# Editing a minibinder against an SCP-2 sterol transfer family protein

The starting design is a helical minibinder of 80 residues that rests its second and third helices against an SCP-2 sterol transfer family protein from a Hyphomicrobiaceae bacterium. Every structure and binding outcome described here is a computer prediction, with no measurement behind it.

Target: MVVDLFSKEWMVRFQNEWNNEPELARDLAHIKFNSNIAYGFKGEPDPRGIIQVVKGKVTSAVDYDAELCDWEINWDLRAEPEDWQSWFKNPPGMIAVGMAYTSGKLVFKQGDYAAMIKDPRIAGPFVKSFSVMARVWM

Starting design: NSASSTSAETRPAVAEMRFFYELAKETVTEDYAEEWKEFAEEAFREVVEMVDDDELIEILEEELEEVAAELEEIERRRRR

Predicted structure:
């Protein structure tokens, strides 16, 4: 119904929605959060899209190309397309995200899930980002 | 697929909530006690939507109160 998931256009729209969400950009700015976060599908060698977060705000958003992108990937999140779509229809909270991780529906190809959930200042915004992605998908 | 009044998500949701309680108790520090408390309360509100067994909800709420009390004590120590 909208642009393809994790395409360049989708990633730029995601950047805009992220930067306009206080529970994401503002909260992560409080802790000066910096990270490069990639998104994609299970079973593919590369992610489909990547964002660069600097002090809580997304400063770059692109479709991923291993030959052109020299960014370190700090987080690489993979799921089946239908699982992404399901979460966009009914955005998960912390419990549902944890269940998705435990069941293998949400895979951290890069990044340490356990380390993330041990810091609620990061875990909260992480969970919120699924609601933000849902706004882009629609 | 379960035909009972219990949600198919009940057992996984309860297990995840209890794992979260243990994680909070294991990792909380003076600096993050309030954040953990807020996070646990939000997680509990989510679990209430997934669990359709009132007795289990009451048990989980009692466990939340115990965790919250421990976190509040850590926060009081920080203010000294």
């Amino acid at each position: 119904m909208v642009v393809d998931l994790f395409s360049k256009e989708w990633m730029v729209r995601f950047q805009n929605e992220w930067n306009n969400e206080p529970e994401l950009a503002r909260d992560l700015a409080h802790i000066k959060f910096n990270s490069n976060i990639a998104y994609g599908f299970k079973g593919e060698p590369d992610p489909r899209g990547i964002i660069q977060v600097v002090k809580g705000k997304v400063t770059s958003a692109v479709d991923y190309d291993a030959e052109l992108c020299d960014w370190e990937i700090n987080w690489d999140l993979r799921a089946e397309p239908e699982d992404w779509q399901s979460w966009f229809k009914n955005p998960p909270g912390m419990i549902a995200v944890g269940m998705a991780y435990t069941s293998g529906k949400l895979v951290f190809k890069q990044g340490d899930y356990a380390a993330m959930i041990k810091d609620p200042r990061i875990a909260g915004p992480f969970v919120k980002s699924f609601s933000v992605m849902a706004r882009v998908w629609m | 697929n379960s035909a009972s009044s219990t949600s198919a998500e009940t057992r996984p949701a309860v297990a995840e909530m209890r794992f979260f309680y243990e994680l909070a108790k294991e990792t909380v520090t003076e600096d993050y006690a309030e954040e953990w408390k807020e996070f646990a309360e939000e997680a509990f509100r989510e679990v209430v939507e997934m669990v359709d067994d009132d007795e289990l909800i009451e048990i989980l709420e009692e466990e939340l109160e115990e965790v919250a009390a421990e976190l509040e004590e850590i926060e009081r120590r920080r203010r000294r």

The binder covers two neighbouring patches. On the first, its Glu16, Met17, Ala43, Val47 and Met50 surround the target's Ile95, while Glu46 hydrogen-bonds to the target backbone from Gly93 to Ala96. On the second, the binder's Phe19, Leu23, Thr27, Tyr32, Glu35 and Trp36 line the target's stretch from Ile117 to Arg121. The binder's Phe39 spans both, touching Met94, Pro120, Ala123 and Gly124. Each candidate is made from the running best, initially this design, and compared with it.

## W36Y/F39N/A43V

W36Y/F39N/A43V greatly weakens predicted binding. The model cannot place this candidate reliably, so only the old contacts are informative: Trp36 against the target's Lys118 and Pro120, Phe39 between the patches, and Ala43 against Ile95. Smaller, polar replacements for the aromatics could leave nonpolar surface uncovered, and valine could crowd Ile95, but the effects cannot be separated.

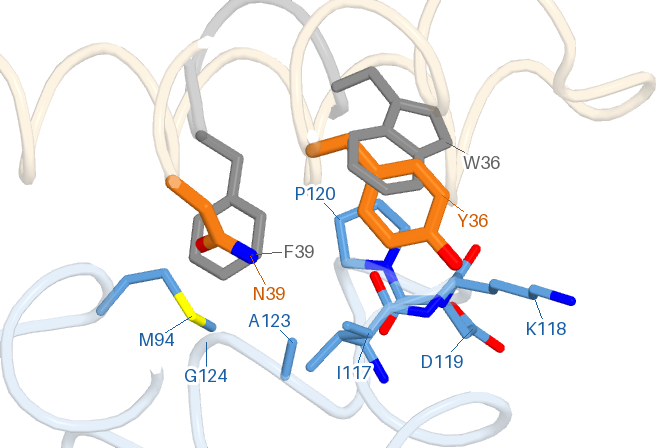
W36Y and F39N laid onto the earlier pose near the target's Met94, Lys118 and Pro120, with old side chains gray, new ones orange and target residues blue. Each close-up shows one of several predicted models, with close polar atoms joined by dashes; a bond that most other predictions lack is treated as absent in the text.

## T27H/R79Q

Basically, T27H/R79Q pushes predicted binding upward. His27, in helix 2, lies against the target's Lys118 as threonine did, and its ring may cover more of the lysine's hydrocarbon stem. Position 79, in helix 4, has no lasting target contact before or after. Neither edit is tested alone, and both enter the running best.

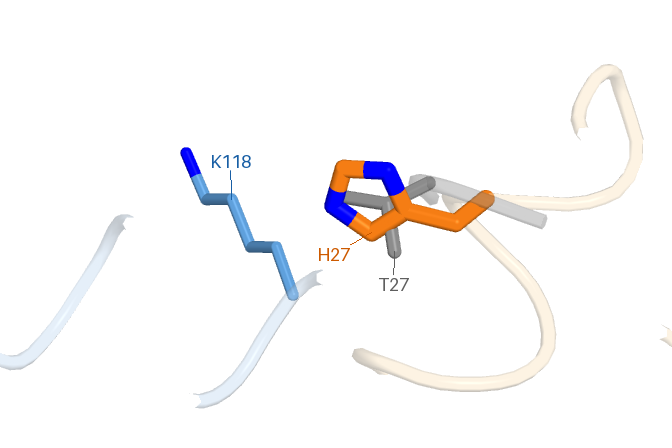
T27H beside the target's Lys118.

## A13V/L23V/Y32K

If A13V/L23V/Y32K were made, binding would probably be about the same. Val13 meets the target's Met99 more fully than alanine, and Val23 adds Lys118 to its Ile117 contact. Lys32 trades tyrosine's Pro120 contact and hydrogen bond to Arg121 for a salt bridge with Asp119, while still touching Arg121. The binder's Asp31 and Glu35 gain salt bridges to Arg121, but Met50 leaves Ile95 and Ala96. Gains and losses may cancel, and the edits are not kept.

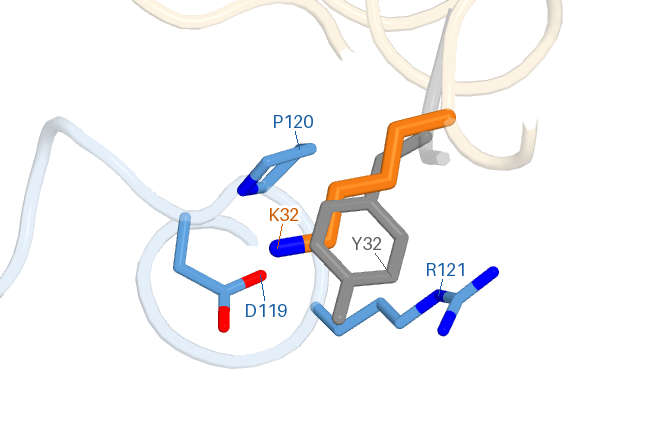
Y32K with the target's Asp119, Pro120 and Arg121.

## L23A/E46L

According to the structural model, L23A/E46L sharply decreases binding, leaving no dependable arrangement of the complex. Alanine shortens the side chain that reached the target's Ile117. Leucine cannot reproduce the hydrogen bonds from Glu46 to the backbone of Gly93 through Ala96, where the first turn of a target helix offers amide groups well suited to a carboxylate. Either loss could be responsible.

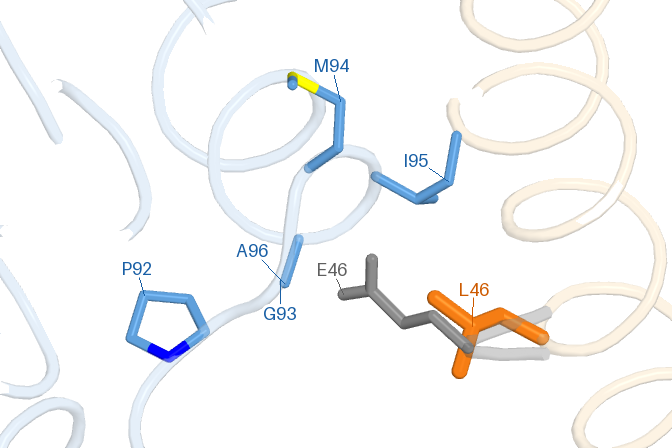
E46L beside the target's Pro92 to Ala96.

## L23V/Y32L

Judged against the running best, the L23V/Y32L candidate's predicted hold on the target is firmer. Val23 again touches both Ile117 and Lys118 of the target. Leu32 gives up tyrosine's hydrogen bond and Pro120 contact but stays against Arg121, suggesting that nonpolar contact with the arginine is sufficient here. The pair is carried forward, with the credit undivided.

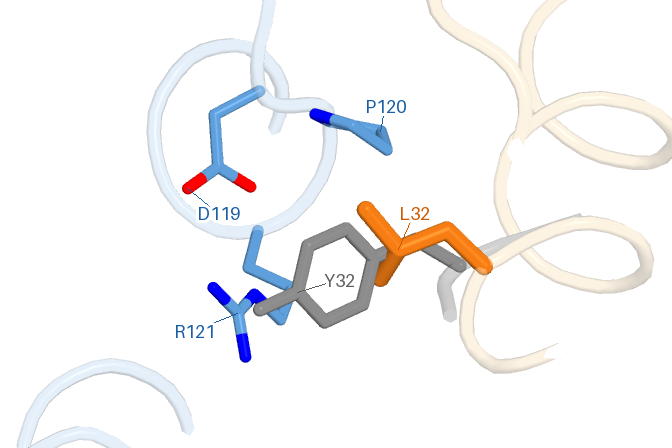
Y32L with the target's Asp119, Pro120 and Arg121.

## M50Q

M50Q is worth a look, because it leaves predicted binding essentially where it was. Met50, in helix 3, touches the target's Ile95, Ala96 and Met99, whereas the more polar glutamine keeps no regular contact. The binder's Glu9 and Pro12 also lose Met99. This edge of the interface appears to contribute little, and the running best retains methionine.

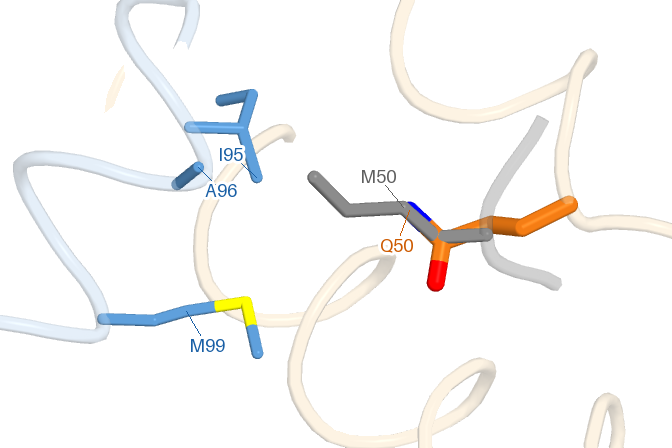
M50Q near the target's Ile95, Ala96 and Met99.

## D31E

D31E strengthens predicted binding and joins the running best. Neither aspartate nor glutamate at this helix 3 position touches the target consistently, so the contacts do not explain the gain. Glutamate keeps the charge and generally favors helices more, which might steady the binder.

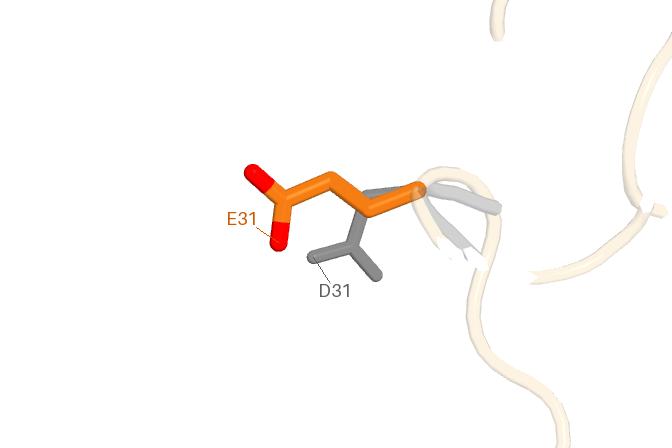
D31E, with no target residue close enough to be drawn.

## L32R/E46I

Basically, L32R/E46I drives predicted binding far downward, and the binder's position becomes uncertain. Arginine brings a positive charge to where Leu32 met the target's Arg121, although lysine was tolerated there in another combination. Isoleucine, like leucine before it, cannot hydrogen-bond through its side chain to the target backbone. That makes the loss of Glu46 the likelier cause, without isolating it.

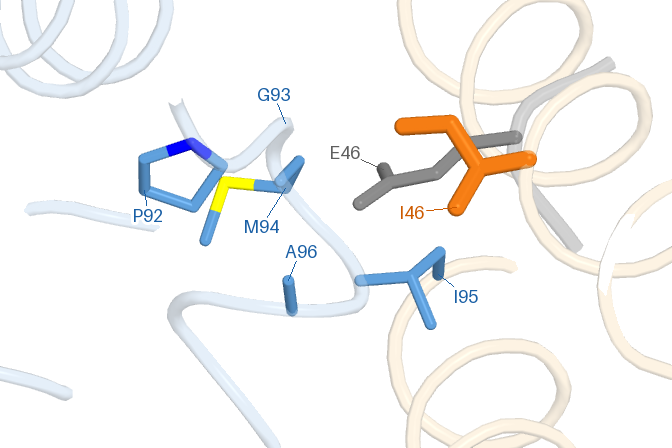
E46I laid onto the earlier pose beside the target's Pro92 to Ala96.

## M17F/L32E/W36Q

If M17F/L32E/W36Q were made, binding would probably be severely compromised. No credible complex emerges. Phenylalanine puts a rigid ring where the flexible Met17 met the target's Ile95, glutamate replaces a nonpolar contact with Arg121, and glutamine removes the broad indole covering Lys118 and Pro120. Both candidates lacking Trp36 fare badly, but each carries other suspect edits.

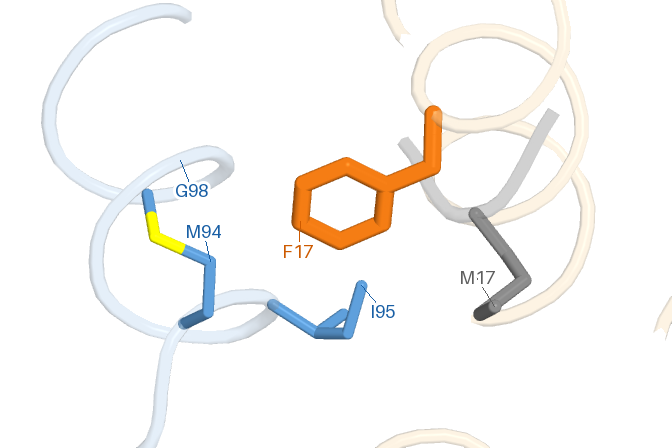
M17F laid onto the earlier pose near the target's Met94, Ile95 and Gly98.

## F39L

According to the structural model, F39L greatly decreases binding, and this single edit is enough to leave the binder without a convincing placement. Phe39 lies over the target's Met94, Pro120, Ala123 and Gly124, where the small alanine and glycine leave room for a flat ring. Leucine is also hydrophobic, so the site seems to need phenylalanine's size and shape as well.

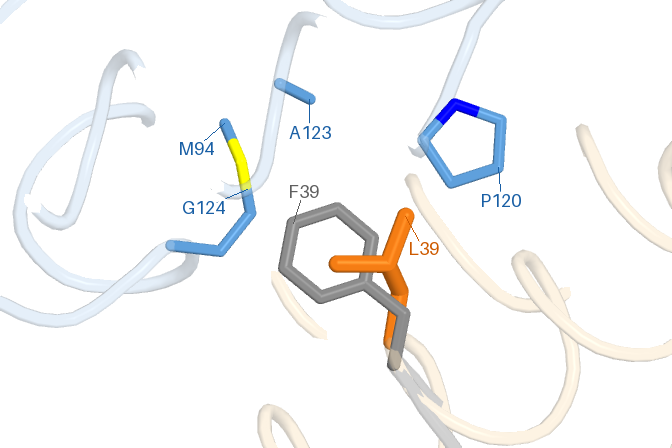
F39L laid onto the earlier pose among the target's Met94, Pro120, Ala123 and Gly124.

## A13V/F19H/F20L

Judged against the running best, the A13V/F19H/F20L candidate's modelled hold is firmer. All three edits lie in helix 2. Val13 settles against the target's Ile95 and Met99, which alanine only grazed, while His19 keeps just a trace of the Ile117 contact and Leu20 loses phenylalanine's contact with Met94. The binder's Glu16 gains a hydrogen bond to Thr102, and Met50 loses Ala96.

A closer fit around Ile95 may outweigh these losses, although A13V also appeared in an earlier combination that brought no gain. All three edits are carried forward.

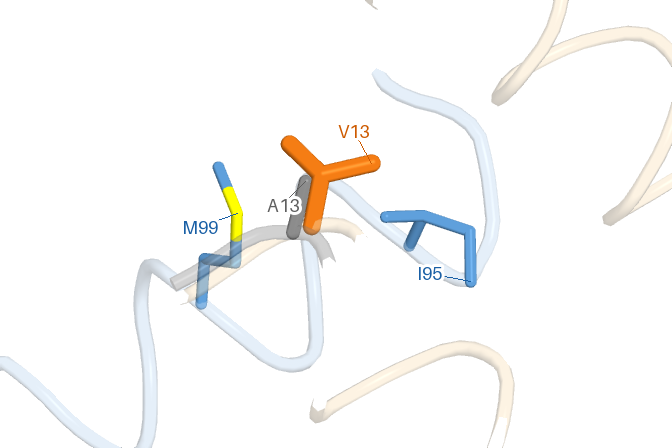
A13V beside the target's Ile95 and Met99.

## F39L/E46L

F39L/E46L is worth a look, because it heavily impairs predicted binding. The candidate loses both the ring between the two target patches and the hydrogen bonds to the Gly93 to Ala96 backbone, and no trustworthy binding mode remains. Since F39L alone was already very damaging, this adds little evidence about Glu46.

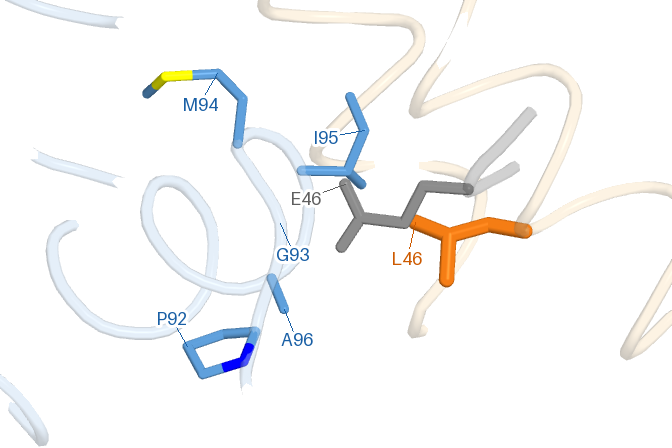
E46L laid onto the earlier pose beside the target's Pro92 to Ala96.

## V13I/F39S

V13I/F39S greatly weakens predicted binding, again without a well-defined complex. Isoleucine adds one carbon where Val13 meets the target's Ile95 and Met99, while the small, polar serine would vacate most of the space over Ala123 and Gly124. The leucine result points to the loss of Phe39 as a sufficient cause, leaving Ile13 unresolved.

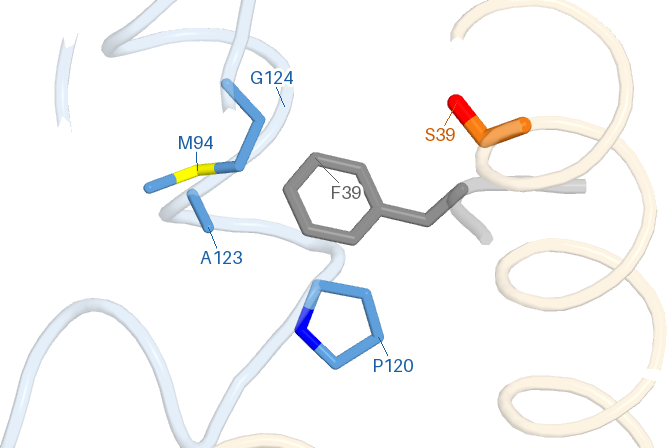
F39S laid onto the earlier pose among the target's Met94, Pro120, Ala123 and Gly124.

## V23E/V47I

Basically, V23E/V47I sends predicted binding steeply downward. Glu23 still touches the target's Ile117 but loses Lys118, forming no salt bridge despite their opposite charges. Ile47 keeps valine's contact with Ile95, while the binder's Val13 loses its own. An unpaired charge beside Ile117, crowding around Ile95, or both could account for the drop.

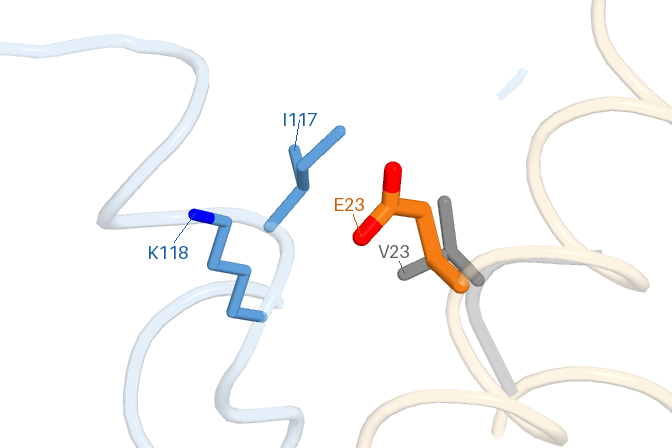
V23E near the target's Ile117 and Lys118.

## Y21F/E34A/E61K

If Y21F/E34A/E61K were made, binding would probably be largely untouched. The edits remove a hydroxyl in helix 2, remove a charge in helix 3 and reverse a charge in helix 4. None of these positions has a persistent target contact with either side chain, which fits the outcome. The running best stays as it is.

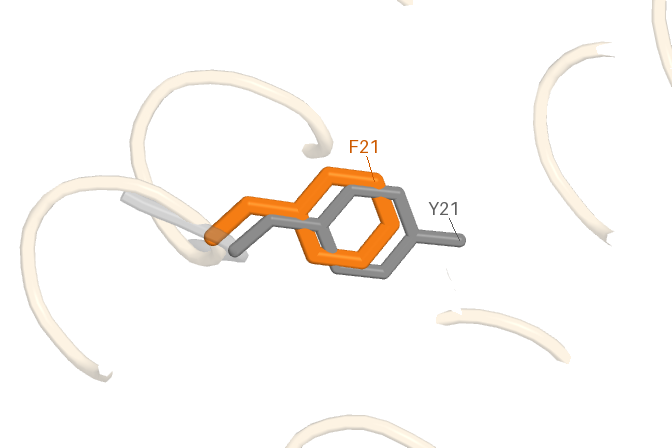
Y21F, with no target residue close enough to be drawn.

## E55D

According to the structural model, E55D leaves binding more or less unaffected, and it is not adopted. Position 55, in helix 4, stays clear of the target with either acid. Elsewhere, Glu16 loses its hydrogen bond to the target's Thr102 and Met50 loses Met99, suggesting that neither contact is decisive.

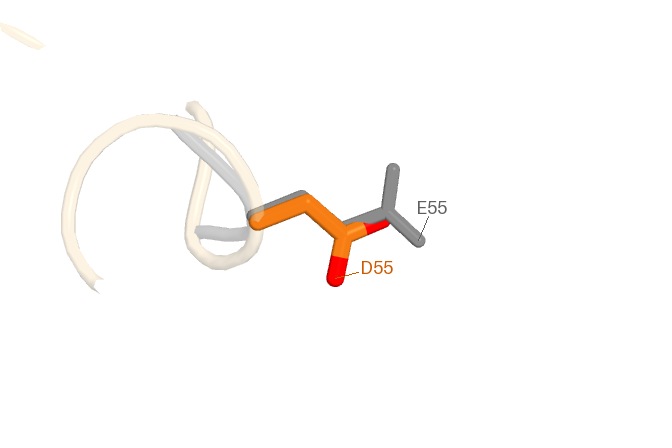
E55D, with no target residue close enough to be drawn.

## L32A

Judged against the running best, the L32A candidate's predicted hold is much looser. Leu32 rests against the target's Arg121, whereas alanine only brushes Pro120 and Arg121. Tyrosine, lysine and leucine all reach that arginine in workable designs, so side-chain length appears to matter, and a methyl group falls short. Leucine is retained.

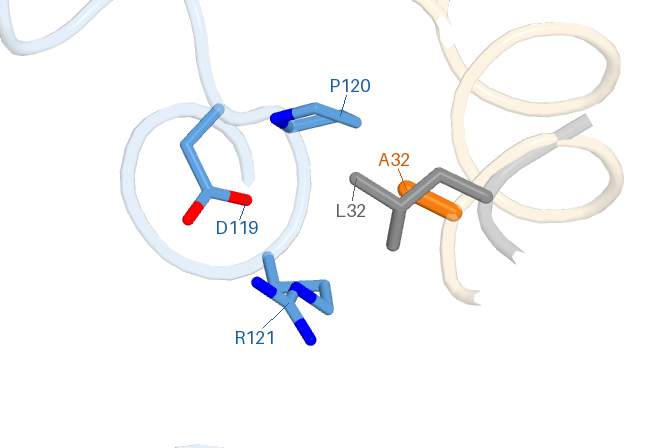
L32A with the target's Asp119, Pro120 and Arg121.

## The final design and the target's preferences

The best design overall is the A13V/F19H/F20L candidate, which differs from the start by A13V/F19H/F20L/L23V/T27H/D31E/Y32L/R79Q. Its interface is modelled with confidence, and its predicted binding is far better than that of the starting design.

Final design: NSASSTSAETRPVVAEMRHLYEVAKEHVTEELAEEWKEFAEEAFREVVEMVDDDELIEILEEELEEVAAELEEIERRRQR

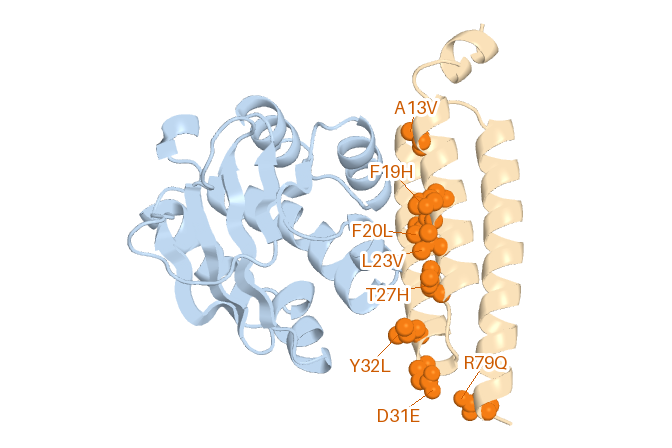
The final complex, with the target pale blue, the binder pale orange and side chains that differ from the start as orange spheres.

The predictions favor a largely nonpolar interface built around the binder's Phe39, over the target's Met94, Pro120, Ala123 and Gly124. They also favor a side chain at position 32 long enough to lie along the target's Arg121, with leucine in the best design. Single edits support both preferences. Glu46, bonded to the target backbone from Gly93 to Ala96, and Trp36, over Lys118 and Pro120, also look important, although they were changed only alongside other residues.

Around this core, the favored designs set the binder's Val13, Met17, Ala43 and Val47 against the target's Ile95, Val23 against Ile117 and Lys118, and His27 against Lys118. Glutamate is preferred to aspartate at position 31, while position 50 tolerates glutamine. The predictions argue most clearly against shrinking Phe39 or cutting position 32 to alanine. More tentatively, they argue against a hydrophobic residue at 46, a smaller one at 36 or an acid at 23.